Q: The target is the carrier domain of AM-toxin synthetase AMT1 from Alternaria alternata: APDSVIARQLQGIWAQVLHVDPLAIGMDDSFFALGGDSIAAIRLVREARQTFSIGLTVADIFSFPSLGALAAIAKVIP

The starting minibinder is: SEEEYDAVVEKIKEILEELAEIIEESENIDPETKEEIEELIKALKKMIDERAPIITLLRFLYYLIKDVVRVLAEEAEKEEEEEED

The predicted pose of the binder on its target:
């Protein structure tokens, strides 16, 4: 289960982008193991910025593909 | 080793240039999708410059190639439907 606001917010975005149940996404789950691909990563980055002002890059997703790891490096844009 | 890292990276760069040329020369790929793929190529090049781990670079490359192949296959289906004359 997500243990931070950012992790919960990203969980919701992952669910939307990947078309899966957000409750099925755990902190150790990989974006790519859940069906993500490179174009989905762009859409995740776009949605995170637009909806929650979370600053991420596609490189971040490939470097930190689990929900927990990605949440740990994500920053809210002032 | 550093030498092995550099050798793999050079091959990745060659592949990225080929992908970029393929996308640039395609006439019927949706412009938004073309822009997304170009952005992905740029992002992977930046990760190479930053010396990201090889496994991360290869994972990114794998998904990028897979997406490009899918997009080209979809384009070929459209061309078949549209070309009669």
């Amino acid at each position: 289960a997500p243990d931070s606001v950012i992790a919960r917010q990203l969980q919701g975005i992952w669910a939307q982008v990947l078309h899966v149940d957000p409750l099925a996404i755990g902190m150790d789950d990989s974006f790519f193991a859940l069906g993500g691909d490179s174009i989905a990563a762009i859409r995740l980055v776009r949605e995170a910025r637009q909806t929650f002002s979370i600053g991420l890059t596609v490189a971040d997703i490939f470097s930190f593909p689990s929900l927990g790891a990605l949440a740990a490096i994500a920053k809210v844009i002032p | 080793s550093e030498e092995e890292y550099d050798a793999v990276v050079e091959k990745i760069k060659e592949i990225l240039e080929e992908l970029a040329e393929i996308i640039e020369e395609s006439e019927n790929i949706d412009p938004e999708t073309k822009e997304e793929i170009e952005e992905l190529i740029k992002a992977l090049k930046k990760m190479i410059d930053e010396r990201a781990p090889i496994i991360t670079l290869l994972r990114f490359l794998y998904y990028l190639i897979k997406d490009v192949v899918r997009v080209l296959a979809e384009e070929a289906e459209k061309e078949e439907e549209e070309e009669e004359d």

A: All structures and outcomes here are computational predictions, untested by experiment.

Q: What do E32Q and D67Y do? Binder Glu32 grazes target Arg46, while binder Asp67 lies against target Asp37 and hydrogen-bonds to Ser38 and the backbone of Ser38 and Ile39.

A: This design badly underperforms the start in silico, with no reliable binding pose. A bulky tyrosine may not fit where aspartate meets the backbone, though the two mutations aren't separated.

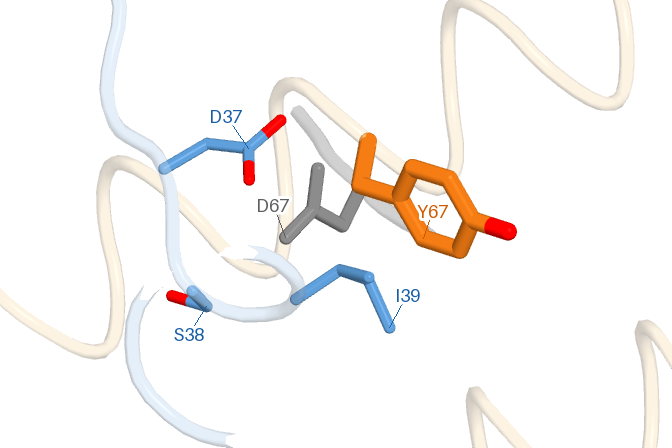
D67Y beside target Asp37, Ser38 and Ile39, with the old side chain gray, the new one orange and target residues blue. Only one of the repeated predictions is pictured each time, with dashes for its possible hydrogen bonds; the text follows the consensus of the predictions, so the two can differ.

Q: What about R59L with A76R? Binder Arg59 rests on target Phe62 and hydrogen-bonds to its backbone; binder Ala76 makes no lasting contact.

A: The pair is predicted to boost binding, and this design becomes the parent for further mutations. Leu59 gives up the hydrogen bond but stays against Phe62, whose ring may prefer a nonpolar neighbor. Arg76 stays off the target but could contribute indirectly.

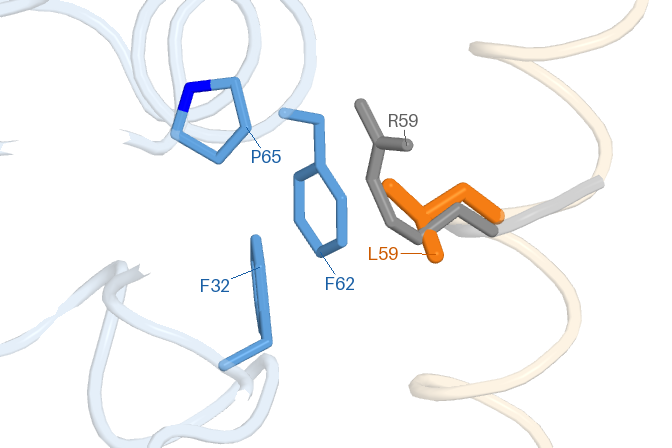
R59L near target Phe32, Phe62 and Pro65.

Q: And E39K, Y63N and D67Y? Besides replacing Asp67, these alter binder Glu39, which contacts target Ile42 and Arg46, and binder Tyr63, which contacts target Phe32, Asp37 and Phe62.

A: Predicted binding diminishes sharply, and no convincing complex forms. Losing a salt bridge, aromatic packing and Asp67's hydrogen bonds together is probably too much.

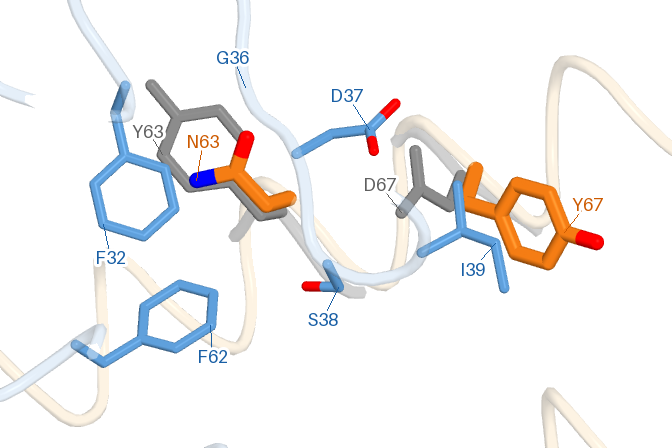
Y63N and D67Y among target Phe32, Asp37, Ser38, Ile39 and Phe62.

Q: How do E36D and D67S fare? Binder Glu36 touches target Ile42 and forms salt bridges with Arg43 and Arg46; binder Asp67 sits near target Asp37's like charge.

A: The design underperforms the parent in silico. Asp36 keeps those contacts, Ser67 hydrogen-bonds to target Asp37 and the backbone of Ser38 and Ile39, and the binder's backbone gains bonds to Ser38. These contacts don't explain the decline.

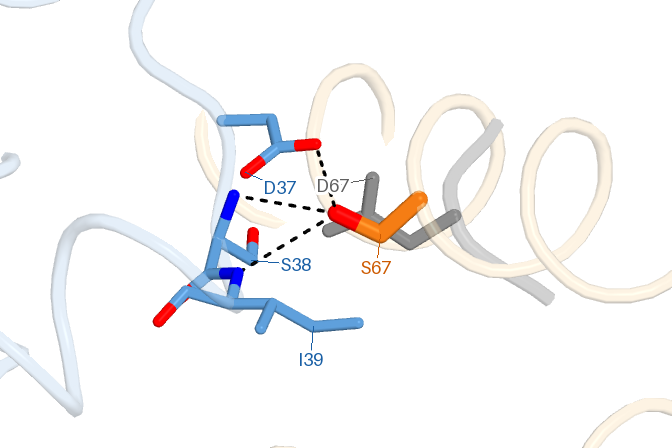
D67S beside target Asp37, Ser38 and Ile39.

Q: Suppose D67S comes with I23V, in binder helix 1, where Ile23 has no steady target partner?

A: That is also predicted to diminish binding. Ser67 makes the same hydrogen bonds, while binder Glu36 loses its salt bridge to target Arg46. The shared mutation suggests that aspartate is worth keeping despite the nearby negative charge.

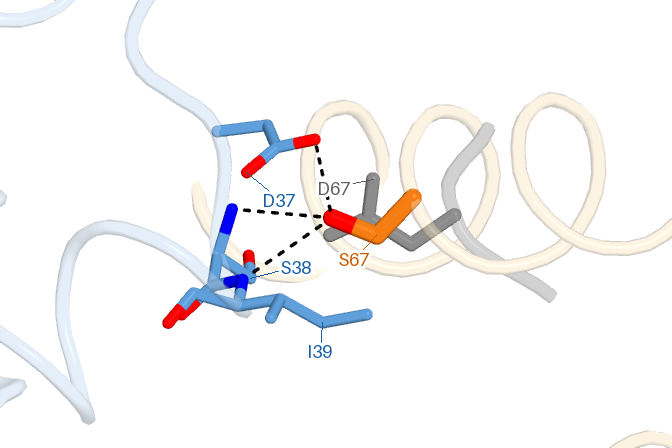
D67S with target Asp37, Ser38 and Ile39.

Q: What of F60G, Y63F and L64Q in binder helix 3? Phe60 lies against target Val58 and Phe62, Tyr63 against target Phe32, Asp37 and Phe62, and Leu64 brushes target Ser38.

A: This heavily underperforms in silico, without a dependable pose. Glycine removes a large hydrophobic side chain and may weaken the helix, though the other mutations could share the blame.

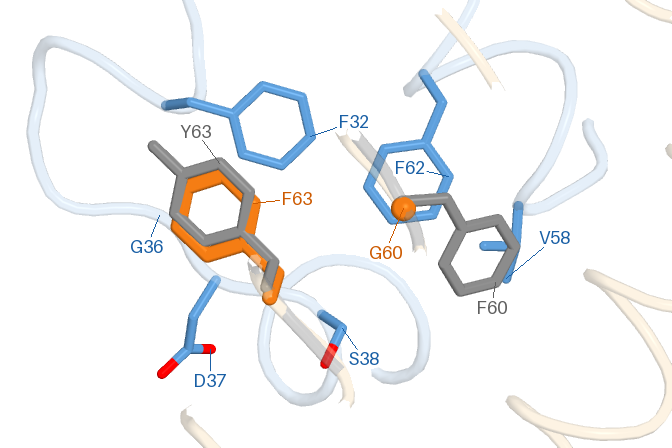
Y63F and F60G near target Phe32, Asp37, Val58 and Phe62.

Q: And F60L with D67Q, changing the binder's ring on target Val58 and Phe62 and its acid at target Ser38 and Ile39?

A: They are predicted to diminish binding greatly, leaving the binder's placement uncertain. Leucine may cover the patch less well, and glutamine may be too long for aspartate's hydrogen bonds.

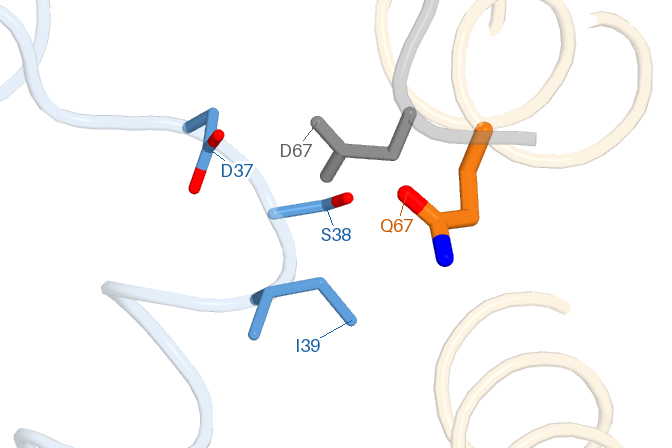
D67Q beside target Asp37, Ser38 and Ile39.

Q: What happens with E39D, T56I and D85N? On the binder, Glu39 touches target Ile42 and pairs with Arg46, Thr56 touches target Phe62, and terminal Asp85 has no regular partner.

A: The design outperforms the parent in silico, so all three carry forward. Asp39 and Ile56 keep the same partners, and binder Glu36 adds packing against target Arg43. Isoleucine may suit Phe62 better than polar threonine does, but no mutation can be credited alone.

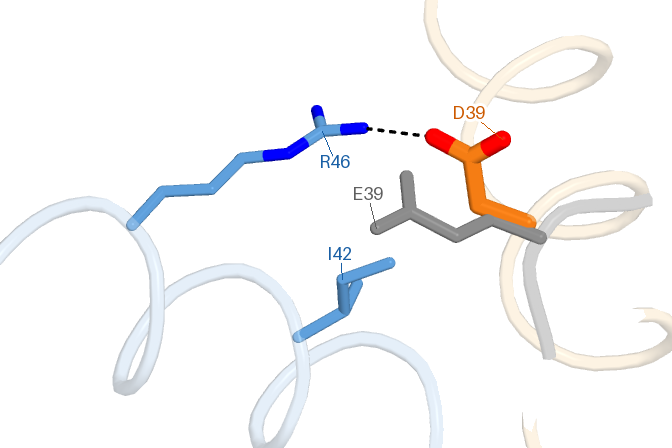
E39D near target Ile42 and Arg46.

Q: How about A43I and M47L in binder helix 2? Ala43 just reaches target Val58, and Met47 rests on target Ala59.

A: Modelled binding diminishes steeply. Ile43 presses on Val58 and Leu47 on Ala59, but binder Asp39 leaves target Ile42, and binder Asp67 loses a hydrogen bond to target Ser38. The branched side chains may nudge the binder out of position.

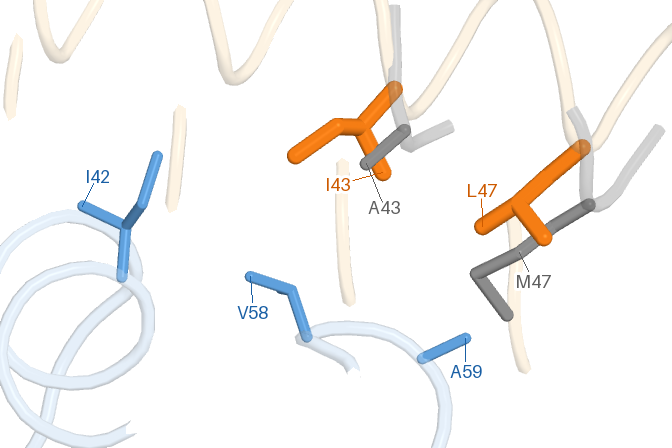
M47L and A43I near target Ile42, Val58 and Ala59.

Q: And I37R, D39R and D67Y? On the binder, Ile37 grazes target Ile39, Asp39 contacts target Ile42 and Arg46, and Asp67 bonds to the target's backbone.

A: In silico this severely underperforms, with no trustworthy pose. Arg39 would put a positive charge near target Arg46, plausibly compounding the loss of Asp67.

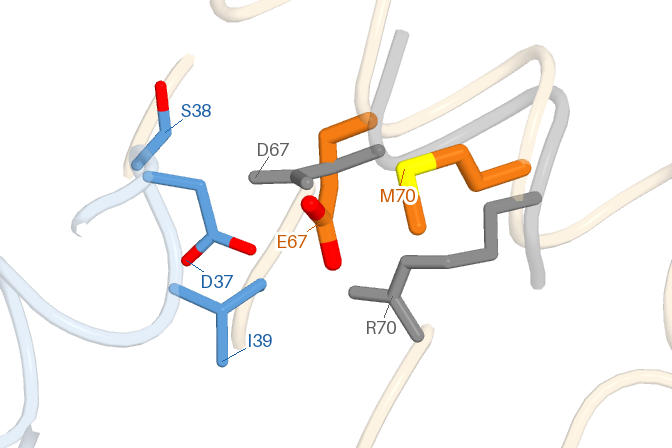
D67Y and I37R, overlaid on the parent's pose, near target Asp37, Ser38 and Ile39.

Q: What about E35D, D67E and R70M? Binder Glu35 skims target Arg46, while binder Asp67 and Arg70 both meet target Asp37, the arginine through a salt bridge.

A: They are predicted to diminish binding markedly, and no clear pose emerges. Keeping the charge at position 67 isn't sufficient here; glutamate's extra length or the lost salt bridge could be responsible.

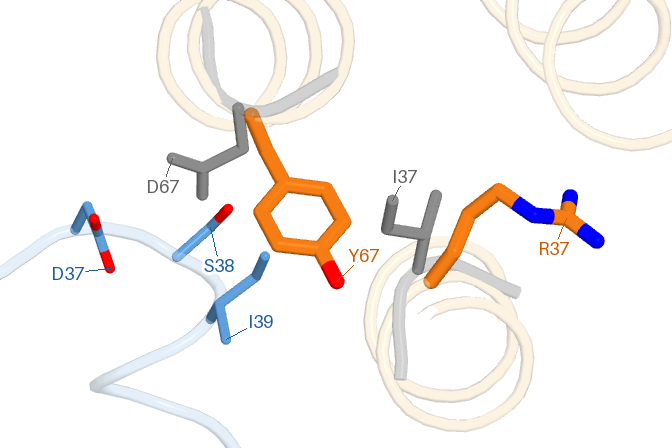
D67E and R70M beside target Asp37, Ser38 and Ile39.

Q: What follows from E36V, F60L and Y63R? Binder Glu36 contacts target Ile42 and Arg43, and both binder rings lie against target Phe62.

A: The design underperforms by a wide margin in silico and lacks a credible pose. Removing a salt bridge and two aromatic rings likely strips away too much of the interface.

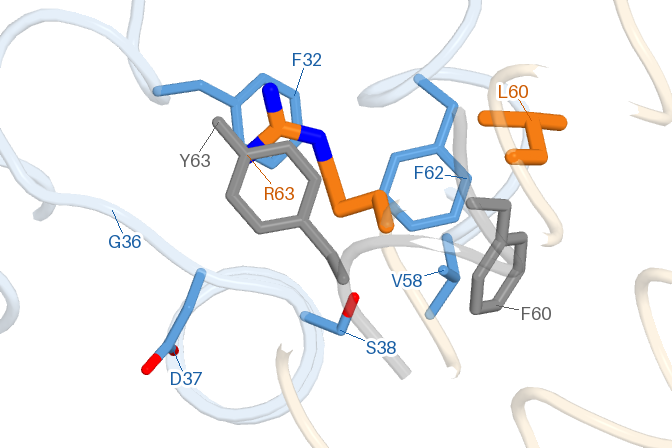
Y63R and F60L near target Phe32, Asp37, Val58 and Phe62.

Q: And I37L with A43M? Binder Ile37 and Ala43 lightly contact target Ile39 and Val58, respectively.

A: Predicted binding diminishes. Leu37 settles against target Ile39 and Met43 against target Ile42 and Val58, but binder Glu36 and Asp39 lose packing on target Arg43 and Ile42, respectively. As with isoleucine, bulk at binder position 43 may displace neighboring contacts.

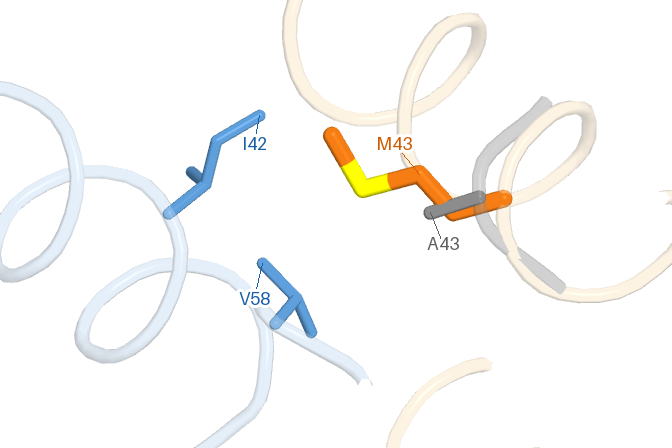
A43M near target Ile42 and Val58.

Q: What do T33V, E36D and I55P do? On the binder, Thr33 brushes target Ile39 and Arg43, Glu36 touches target Ile42 and pairs with Arg43, and Ile55 has no stable contact.

A: This design outperforms the parent in silico and replaces it. Asp36 pairs with both target Arg43 and Arg46 and lies against Ile39 and Ile42. Val33 and Pro55 add no contacts, and binder Ile56 leaves target Phe62. The shorter acid may fit well here, but it also appeared in an underperforming design with D67S, so its own effect is unresolved.

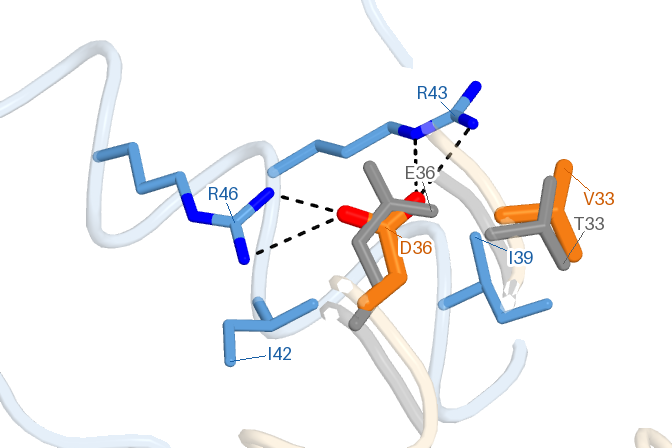
E36D and T33V near target Ile39, Ile42, Arg43 and Arg46.

Q: How about E21R, E24D and D67S? Binder Glu21 and Glu24 sit outside the interface, while Asp67 still bonds to target Ser38 and Ile39.

A: The combination is predicted to diminish binding substantially. Ser67 hydrogen-bonds to target Asp37 and the Ser38 backbone but misses the Ile39 backbone. Serine again looks a poor substitute, though the helix 1 mutations may matter too.

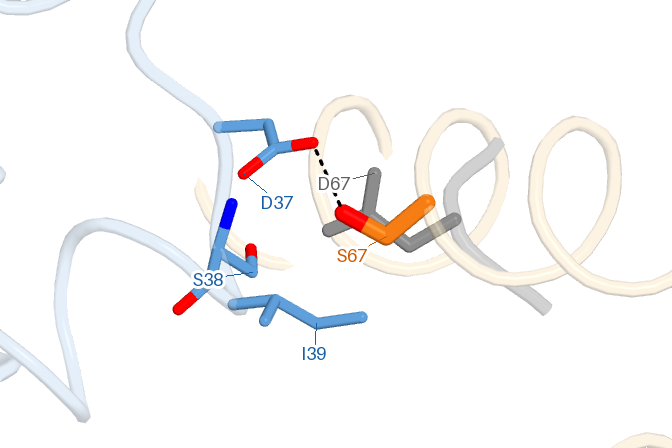
D67S near target Asp37, Ser38 and Ile39.

Q: And L59W, F60M and Y63W? All three binder positions touch target Phe62, with Phe60 also on target Val58 and Tyr63 on target Phe32 and Asp37.

A: The design greatly underperforms in silico. The new residues keep those partners, but binder Asp67 loses its bond to the target's Ile39 backbone. Perhaps the larger rings shift helix 3.

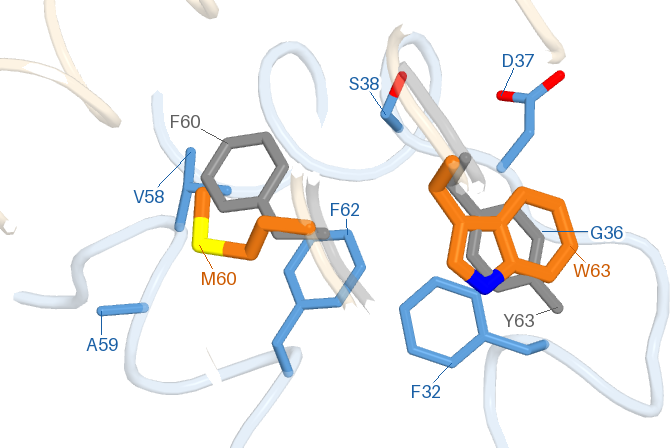
Y63W and F60M near target Phe32, Asp37, Val58 and Phe62.

Q: Which design is best overall?

A: The one carrying T33V, E36D, E39D, I55P, T56I, R59L, A76R and D85N, which far outperforms the start in silico and has a confidently predicted interface: SEEEYDAVVEKIKEILEELAEIIEESENIDPEVKEDIEDLIKALKKMIDERAPIPILLLFLYYLIKDVVRVLAEEREKEEEEEEN

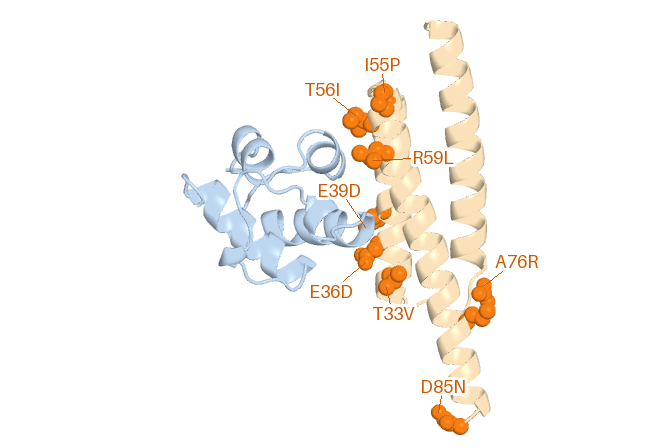
The final complex, with the target pale blue, the binder pale orange and side chains that differ from the start as orange spheres.

Q: What does this target want from a binder?

A: The predictions favor a hydrophobic center: binder Leu40 against target Ile39, Ile42 and Val58, binder Met47 on target Ala59, and binder Leu59, Phe60 and Tyr63 around target Phe62. On one side, they favor short acids at binder positions 36 and 39, facing the target's Arg43 and Arg46 patch. On the other, they favor binder Asp67 hydrogen-bonding to target Ser38 and Ile39, with binder Arg70 pairing with target Asp37.

They argue against replacing Asp67, Phe60 or Tyr63, enlarging Ala43, or putting a positive charge at binder position 39. Because these mutations all come in combinations, each preference remains an inference.